Recognition of a bacterial cytochrome c by a helical minibinder

The binder covered a helical patch, rich in alanine, and the adjoining loop on a cytochrome c from Gammaproteobacteria. Every structure and outcome described here reflects a computer model's assessment of the interface, and none was measured in a laboratory.

Target sequence: MARSHRFSLGALIGALFLAAGVSGTPAYAEGDASRGAVLANTCLGCHGIEGYRNAFPTYRVPRLGGQHAESLYLSLVEYAERRRSHATMYAQAATFSDQDKRDMAAFFAGAAELETGTPRSGPRVERGREKSAVCAACHGANGVSTNPEWPTLAGQHESYLFHSLRQYRSGERQNAIMAGQVMALSDEDMRDLAAFYAAQPGLVTTTPRRIAGR

Starting binder sequence, 92 residues: NRAREMLVQMLYNIMAALGAIVTLPLNQKKVKRDIREALDQTKDPEKLIKLLLKILKKHMDKGKIPESKKGKKEKVLKLGEKIFKTYSGMMQ

This is the structural model for those sequences.
Amino acid sequence: MARSHRFSLGALIGALFLAAGVSGTPAYAEGDASRGAVLANTCLGCHGIEGYRNAFPTYRVPRLGGQHAESLYLSLVEYAERRRSHATMYAQAATFSDQDKRDMAAFFAGAAELETGTPRSGPRVERGREKSAVCAACHGANGVSTNPEWPTLAGQHESYLFHSLRQYRSGERQNAIMAGQVMALSDEDMRDLAAFYAAQPGLVTTTPRRIAGR
Amino acid sequence: NRAREMLVQMLYNIMAALGAIVTLPLNQKKVKRDIREALDQTKDPEKLIKLLLKILKKHMDKGKIPESKKGKKEKVLKLGEKIFKTYSGMMQ
């Protein structure tokens, strides 16, 4: 389920962005997912294992399957330019060319479809939903984004989401819009929002089974 | 064109999120029609922002919500208008 059943406007917006964005681009503007699959072999050592954990600080390594290619590409650029702090991801991103990053992003974006299903429930999930209206403007009502530059949050690991929100607040992950949005959030607000988005079906771990079943 | 597409996307997302919070079933066909008419009416982003705010108010204000949620209606509408104004201002 890549689109909201309540609103199909996302398809309209996506089509308009595609029409507006492709004119005059160089041959390397889009990623080659087949080349990306070869480049991404080492990435799957962490991102291809369900529930794999970053050791310090402890959080689950993010799910990448079904994420927008542009969002993945921008994340790799952010790591390489140190606007987003993580020693291992910096080491990976800094060694890859711009086209390498686009190819890997295309691979992960196409490696799986977003998962569908019934969201998990609970008091923390409900509190997060009630706090989510500001986030939803960009990330979608259930965390499924239709704008390629705004990442889908649905189905992402709760601990990763909480870690990311803290990083925006601390400046370890730099983005003026997100920093402004998280500035007023307490840690409890961040935990509730993280629980809400993690409970939504969406992003998946790019396990070998899912990659082979493409 | 890009700014217009983002404004429309943000309006839909805000309405859907607030509707879910107060259990407001939105009439998707009418919302899409109203947005299409607004897009046809003007190419000026500032005029479009005003038309989109009217659409938000129309569908959130007149919508039927469960009795248990009726106390939230005015607060949710004001929140939606504030969120949309904030983001539309950032995109200019």

Target residues A133, V134, A136 and A137 formed the middle of the patch, bordered by E130, Q181 and the loop bearing A141, T146 and W150. The binder laid helix 1 along the alanines and the loop, and helix 4 along E130, V134 and Q181. Each round introduced one mutation into the parent, meaning the best-ranked binder up to that point.

Round 1. A16E replaced an alanine in binder helix 1 that only grazed target A141. The mutation was predicted to improve binding and was carried forward. Glutamate made the same marginal contact, so the contacts did not explain the gain.

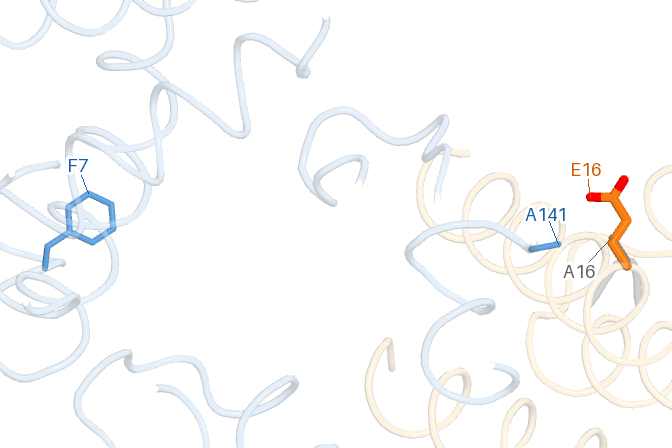
A16E near target F7 and A141, with the old side chain in gray, the new one in orange and target residues in blue. Dashes in these pictures mark polar contacts in a single prediction; a bond that most other predictions lack is treated as absent in the text.

Round 2. I83V shortened a helix 4 isoleucine that rested against target A133 and V134. Predicted affinity was lower, and the parent stayed. Valine kept only the contact with V134, while binder L79 took up A133. In this parent, the smaller side chain probably filled the space less well.

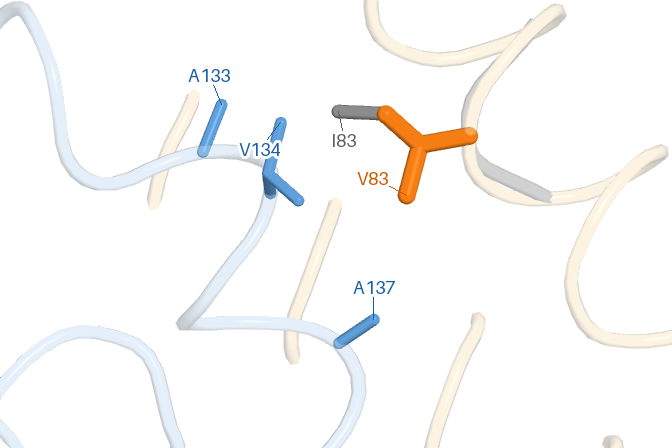
I83V with target A133, V134 and A137, the parent superimposed on the new pose.

Round 3. Y87H altered a helix 4 tyrosine that lay against target V134, A137, C138 and Q181, and hydrogen-bonded to Q181 and the V134 backbone. The variant ranked worse and was set aside. Histidine retained only the packing against A137, suggesting that a smaller, more polar ring suited this largely nonpolar site less well.

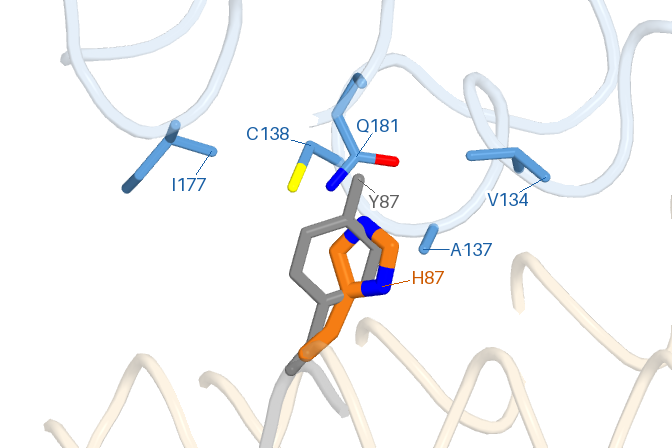
Y87H among target V134, A137, C138, I177 and Q181.

Round 4. I83W put tryptophan in place of the isoleucine covering target A133 and V134. Predicted affinity decreased sharply, and isoleucine remained. The variant could not be placed reliably on the target, perhaps because the indole was too bulky to fit between the helices.

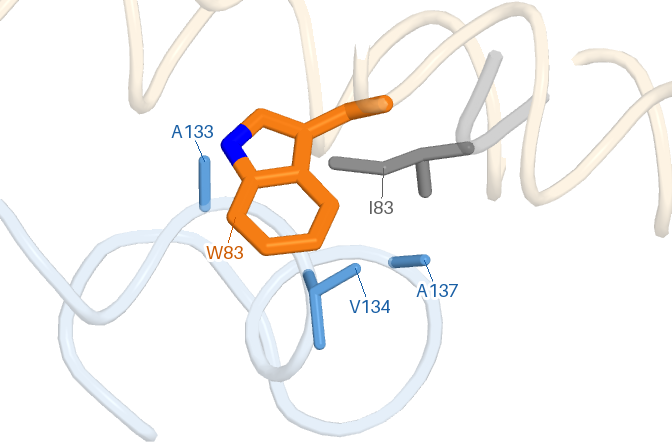
I83W beside target A133, V134 and A137.

Round 5. Y87D exchanged the tyrosine spanning target V134, A137, C138 and Q181 for aspartate. This variant was predicted to bind far worse and was dropped. No dependable arrangement of the complex emerged. Losing the ring and bringing a charge against nonpolar surface were both plausible causes.

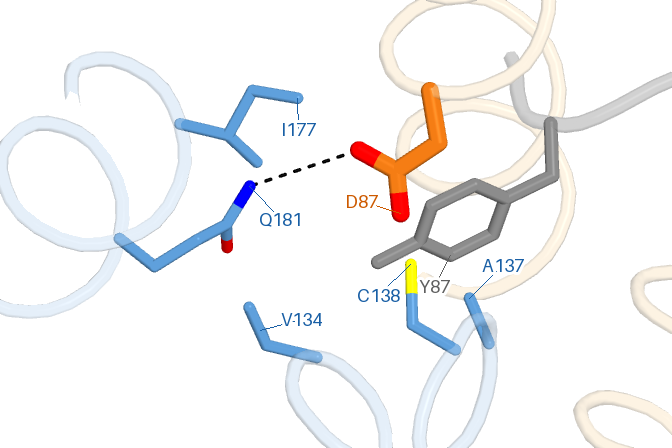
Y87D with target V134, A137, C138, I177 and Q181.

Round 6. Q9W replaced a helix 1 glutamine that hydrogen-bonded to T146 in the target loop. It ranked far worse than the parent and was not kept. Tryptophan gave up that bond and leaned on target N147 instead. The large ring may have been hard to accommodate along this polar edge.

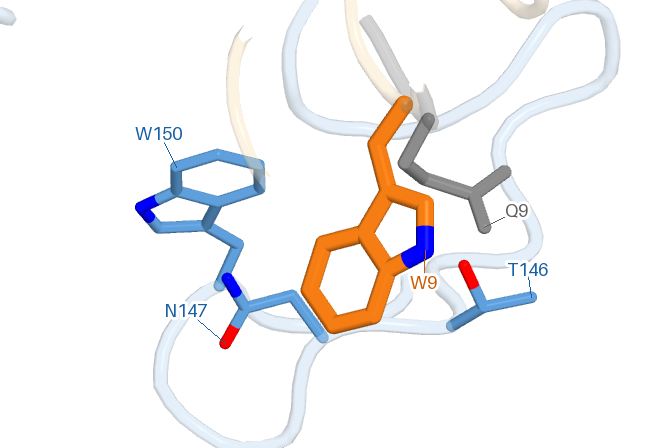
Q9W next to target T146, N147 and W150.

Round 7. I83F placed a phenyl ring where isoleucine met target A133 and V134. The mutation was predicted to impair binding, so the parent stood. The binder shifted, and the ring lay against target A137, C138 and Q181, while binder Y87 lost its hydrogen bonds and met target I177. Phenylalanine apparently competed for the surface that the tyrosine had occupied.

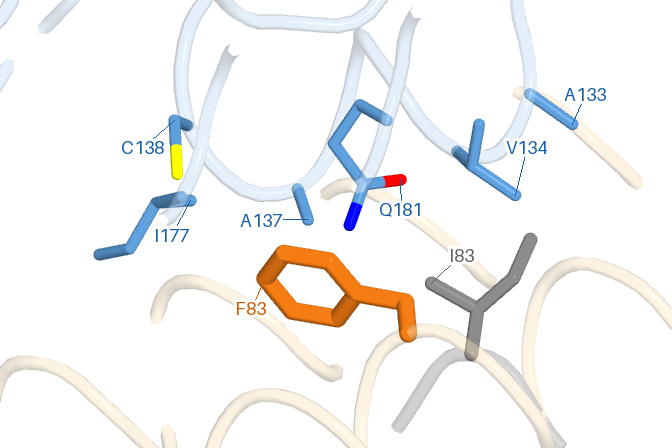
I83F among target A133, V134, A137, C138, I177 and Q181.

Round 8. A17L enlarged a helix 1 alanine that sat against target A141. Predicted affinity was much lower, and alanine was retained. The variant's position on the target was uncertain. Alanine lets a helix approach its partner closely, and leucine probably needed more room than was available.

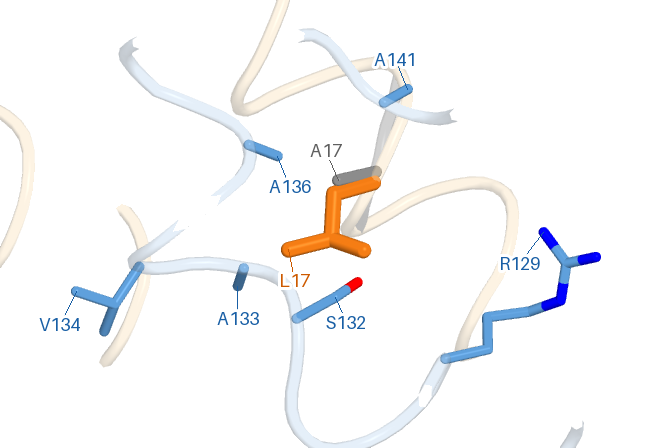
A17L superimposed on the parent's pose, with target R129, S132, A133, V134, A136 and A141.

Round 9. E16D removed a methylene group from the glutamate that brushed target A141. The variant was predicted to bind worse, and glutamate stayed. Aspartate touched A141 just as lightly, leaving no explanation in the contacts. Its weaker tendency to form helices may have mattered, since the charge was the same.

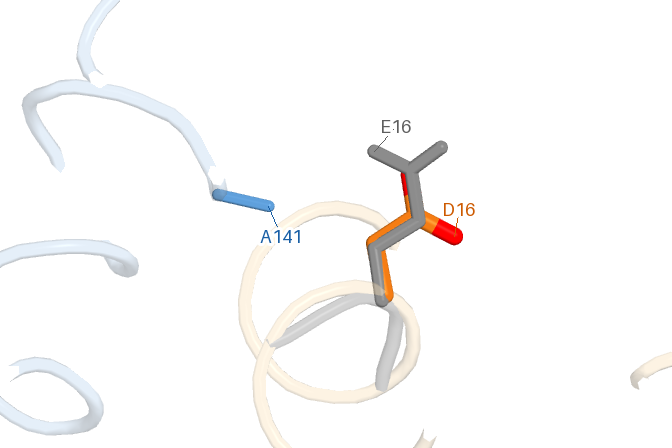
E16D beside target A141.

Round 10. I14A trimmed a helix 1 isoleucine that pressed on target A137. Predicted affinity was about the same, and the parent was kept. Alanine only skimmed target A133, A136 and A137. Binder A17 and L18 gained packing against A133, which may have offset the lost links from binder R2, M6 and N13 to target E149, W150 and the A136 backbone, respectively.

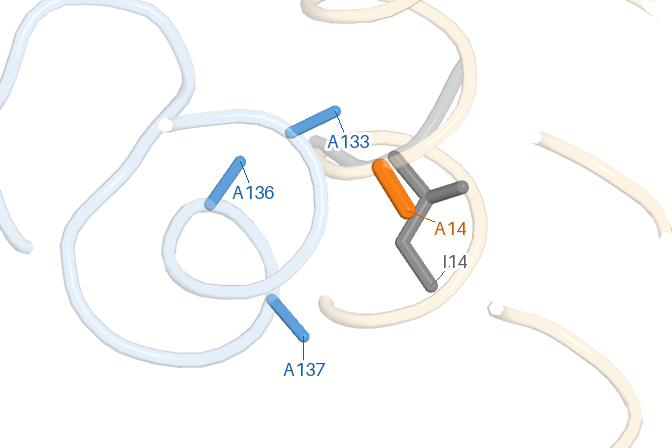
I14A facing target A133, A136 and A137.

Round 11. M10V substituted valine for a helix 1 methionine lying against target W150. The variant ranked about level with the parent and did not replace it. The binder shifted, with valine meeting target A137 and binder A17 and L18 reaching A133. These gains seemed to balance the losses, which included the salt bridge from binder R2 and the hydrogen bond from binder Y87 to target Q181.

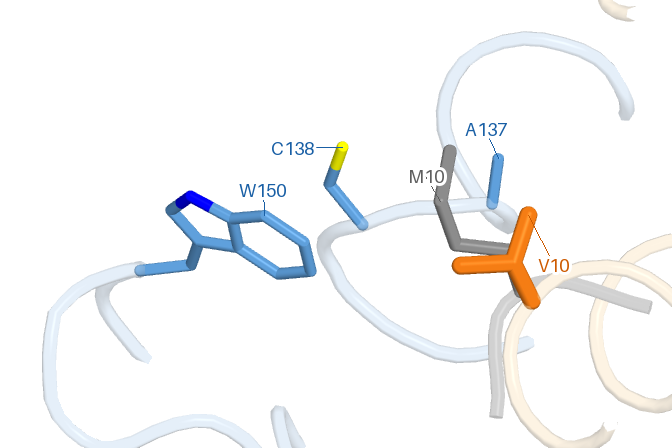
M10V with target A137, C138 and W150.

Round 12. Y87F removed the hydroxyl from the tyrosine that hydrogen-bonded to target Q181 and the V134 backbone and packed against the surrounding residues. Predicted affinity increased greatly, and the variant became the parent. Phenylalanine itself made only slight contact with target A137, while binder A17 and L18 settled on A133 and binder R2 lost its salt bridge. These contacts did not readily explain so large a gain. Possibly the hydroxyl's bonds had not repaid the cost of taking it out of water, or its removal let helix 1 sit better.

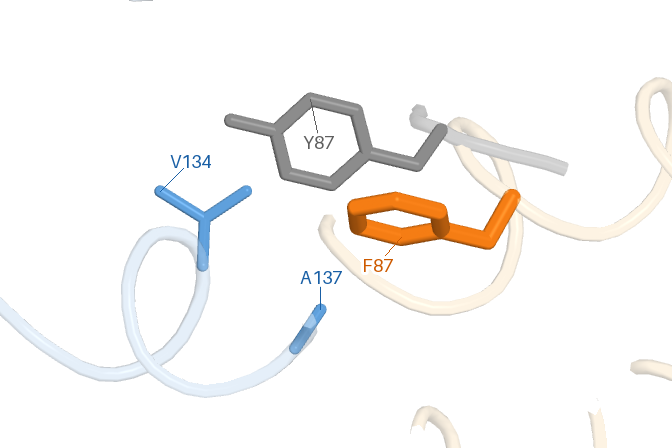
Y87F near target V134 and A137, the parent superimposed on the new pose.

Round 13. K75L replaced a helix 4 lysine that formed a salt bridge with target E130. The mutation was predicted to impair binding and was discarded. Leucine found no lasting contact, and the binder shifted, suggesting that the charge pair had helped hold helix 4 in position.

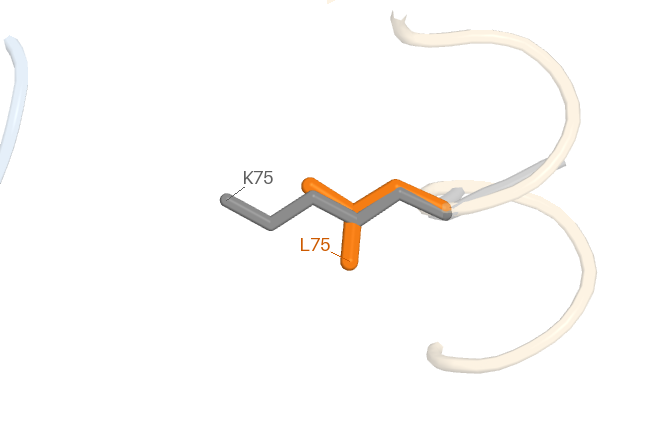
K75L with the parent superimposed on the new pose and no target residue near enough to draw.

Round 14. F87N put a small amide in place of the phenyl ring that lightly touched target A137. The variant ranked far worse, and phenylalanine stayed. No trustworthy bound structure was obtained. Together with the histidine and aspartate variants, this pointed to a preference for a large nonpolar side chain.

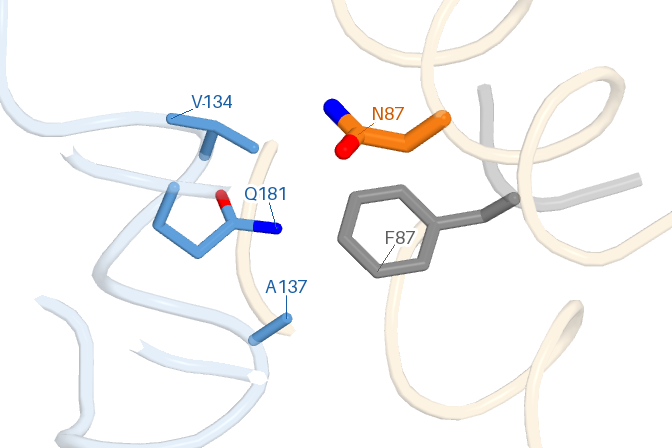
F87N superimposed on the parent's pose, with target V134, A137 and Q181.

Round 15. I83V again shortened the isoleucine on target A133 and V134, now in a parent carrying F87. Predicted affinity was higher, and the mutation was carried forward. Valine kept contact with A133 and V134, while binder T86 reached V134 and binder M90 reached target Q181. This parent differed from that of round 2 only at position 87, so the opposite outcome depended on that neighbor, one helical turn away. Without the hydroxyl, a smaller residue at 83 may have let helix 4 lie closer.

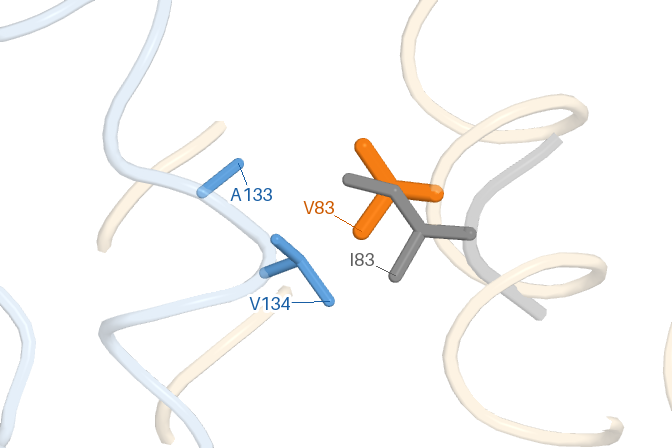
I83V against target A133 and V134.

Round 16. K75R exchanged the lysine paired with target E130 for arginine. The variant was predicted to bind far worse, and lysine was retained. Arginine made no persistent contact, the binder moved, and its T86 left target V134. Positive charge alone appeared insufficient, perhaps because the longer side chain and its flat guanidinium group could not match the geometry of lysine.

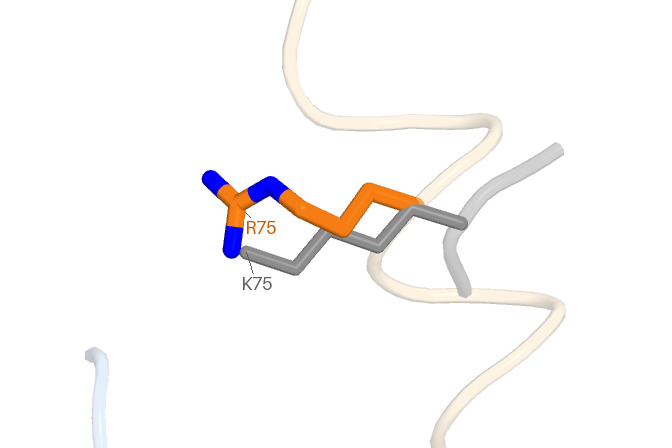
K75R with the parent superimposed on the new pose and no target residue within drawing range.

Round 17. Q9N shortened the glutamine that, in this parent, only grazed target T146. Predicted affinity was essentially unchanged, and the parent remained. Asparagine had no consistent partner on the target. The T146 contact thus seemed dispensable here, which favored bulk as the explanation for the earlier tryptophan result.

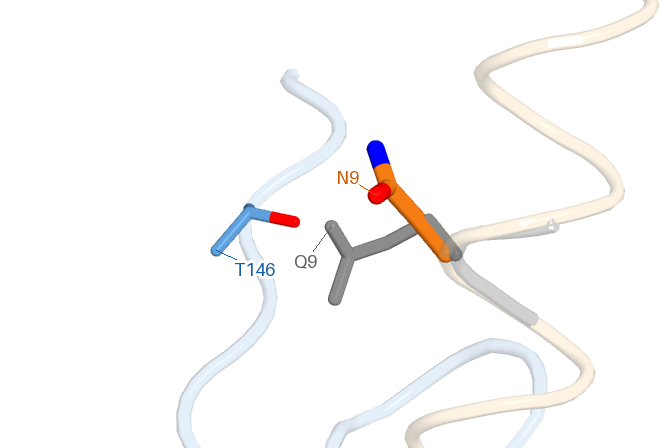
Q9N near target T146.

Round 18. I14R introduced arginine where isoleucine rested on target A137. Predicted affinity decreased steeply, and the mutation was not kept. Arginine packed against target V134 and A137 and hydrogen-bonded to the V134 backbone, while binder T86 lost its contact with V134. Since alanine had been tolerated, the likely cost was burying a long, charged side chain in the nonpolar center.

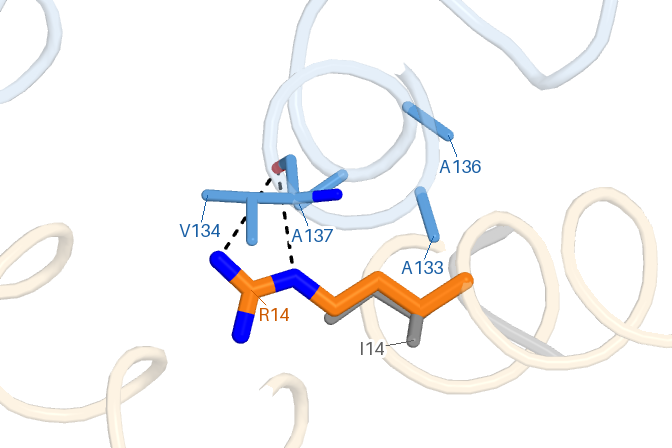
I14R among target A133, V134, A136 and A137.

The best design overall came from round 15 and combined A16E, I83V and Y87F. It ranked far better than the starting binder, and its interface was predicted with confidence.

Final binder sequence: NRAREMLVQMLYNIMEALGAIVTLPLNQKKVKRDIREALDQTKDPEKLIKLLLKILKKHMDKGKIPESKKGKKEKVLKLGEKVFKTFSGMMQ

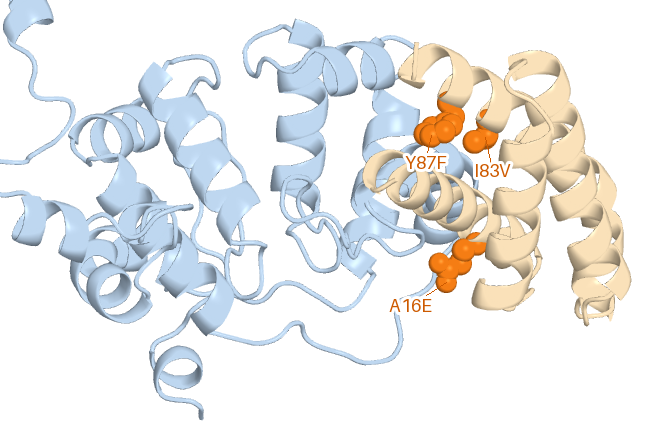
The final complex, with the target in pale blue, the binder in pale orange and the side chains that differ from the start as orange spheres.

The predictions favored a closely fitting nonpolar face over target A133, V134 and A137. On binder helix 4, this meant phenylalanine at 87 and a modest aliphatic residue at 83, with valine preferred only once F87 was present. Binder T86 and M90 extended that face over target V134 and Q181. At its edge, binder K72 and K75 paired with target E130, and lysine at 75 ranked above both leucine and arginine.

On binder helix 1, the predictions favored a small residue at 17 and glutamate at 16, both beside target A141. Positions 10 and 14 accepted smaller nonpolar side chains, and position 9 accepted either amide. Binder N13 hydrogen-bonded to the target backbone at A136 and A137, while binder M6, L18 and I21 covered target W150, A133 and E130, respectively, although none of these positions was varied.

The changes that the predictions disfavored were added bulk at 9, 17 or 83, polar or charged groups at 87, arginine at 14, aspartate at 16 and loss of the lysine at 75. Across the middle of this surface, close nonpolar fit appeared to count for more than additional hydrogen bonds.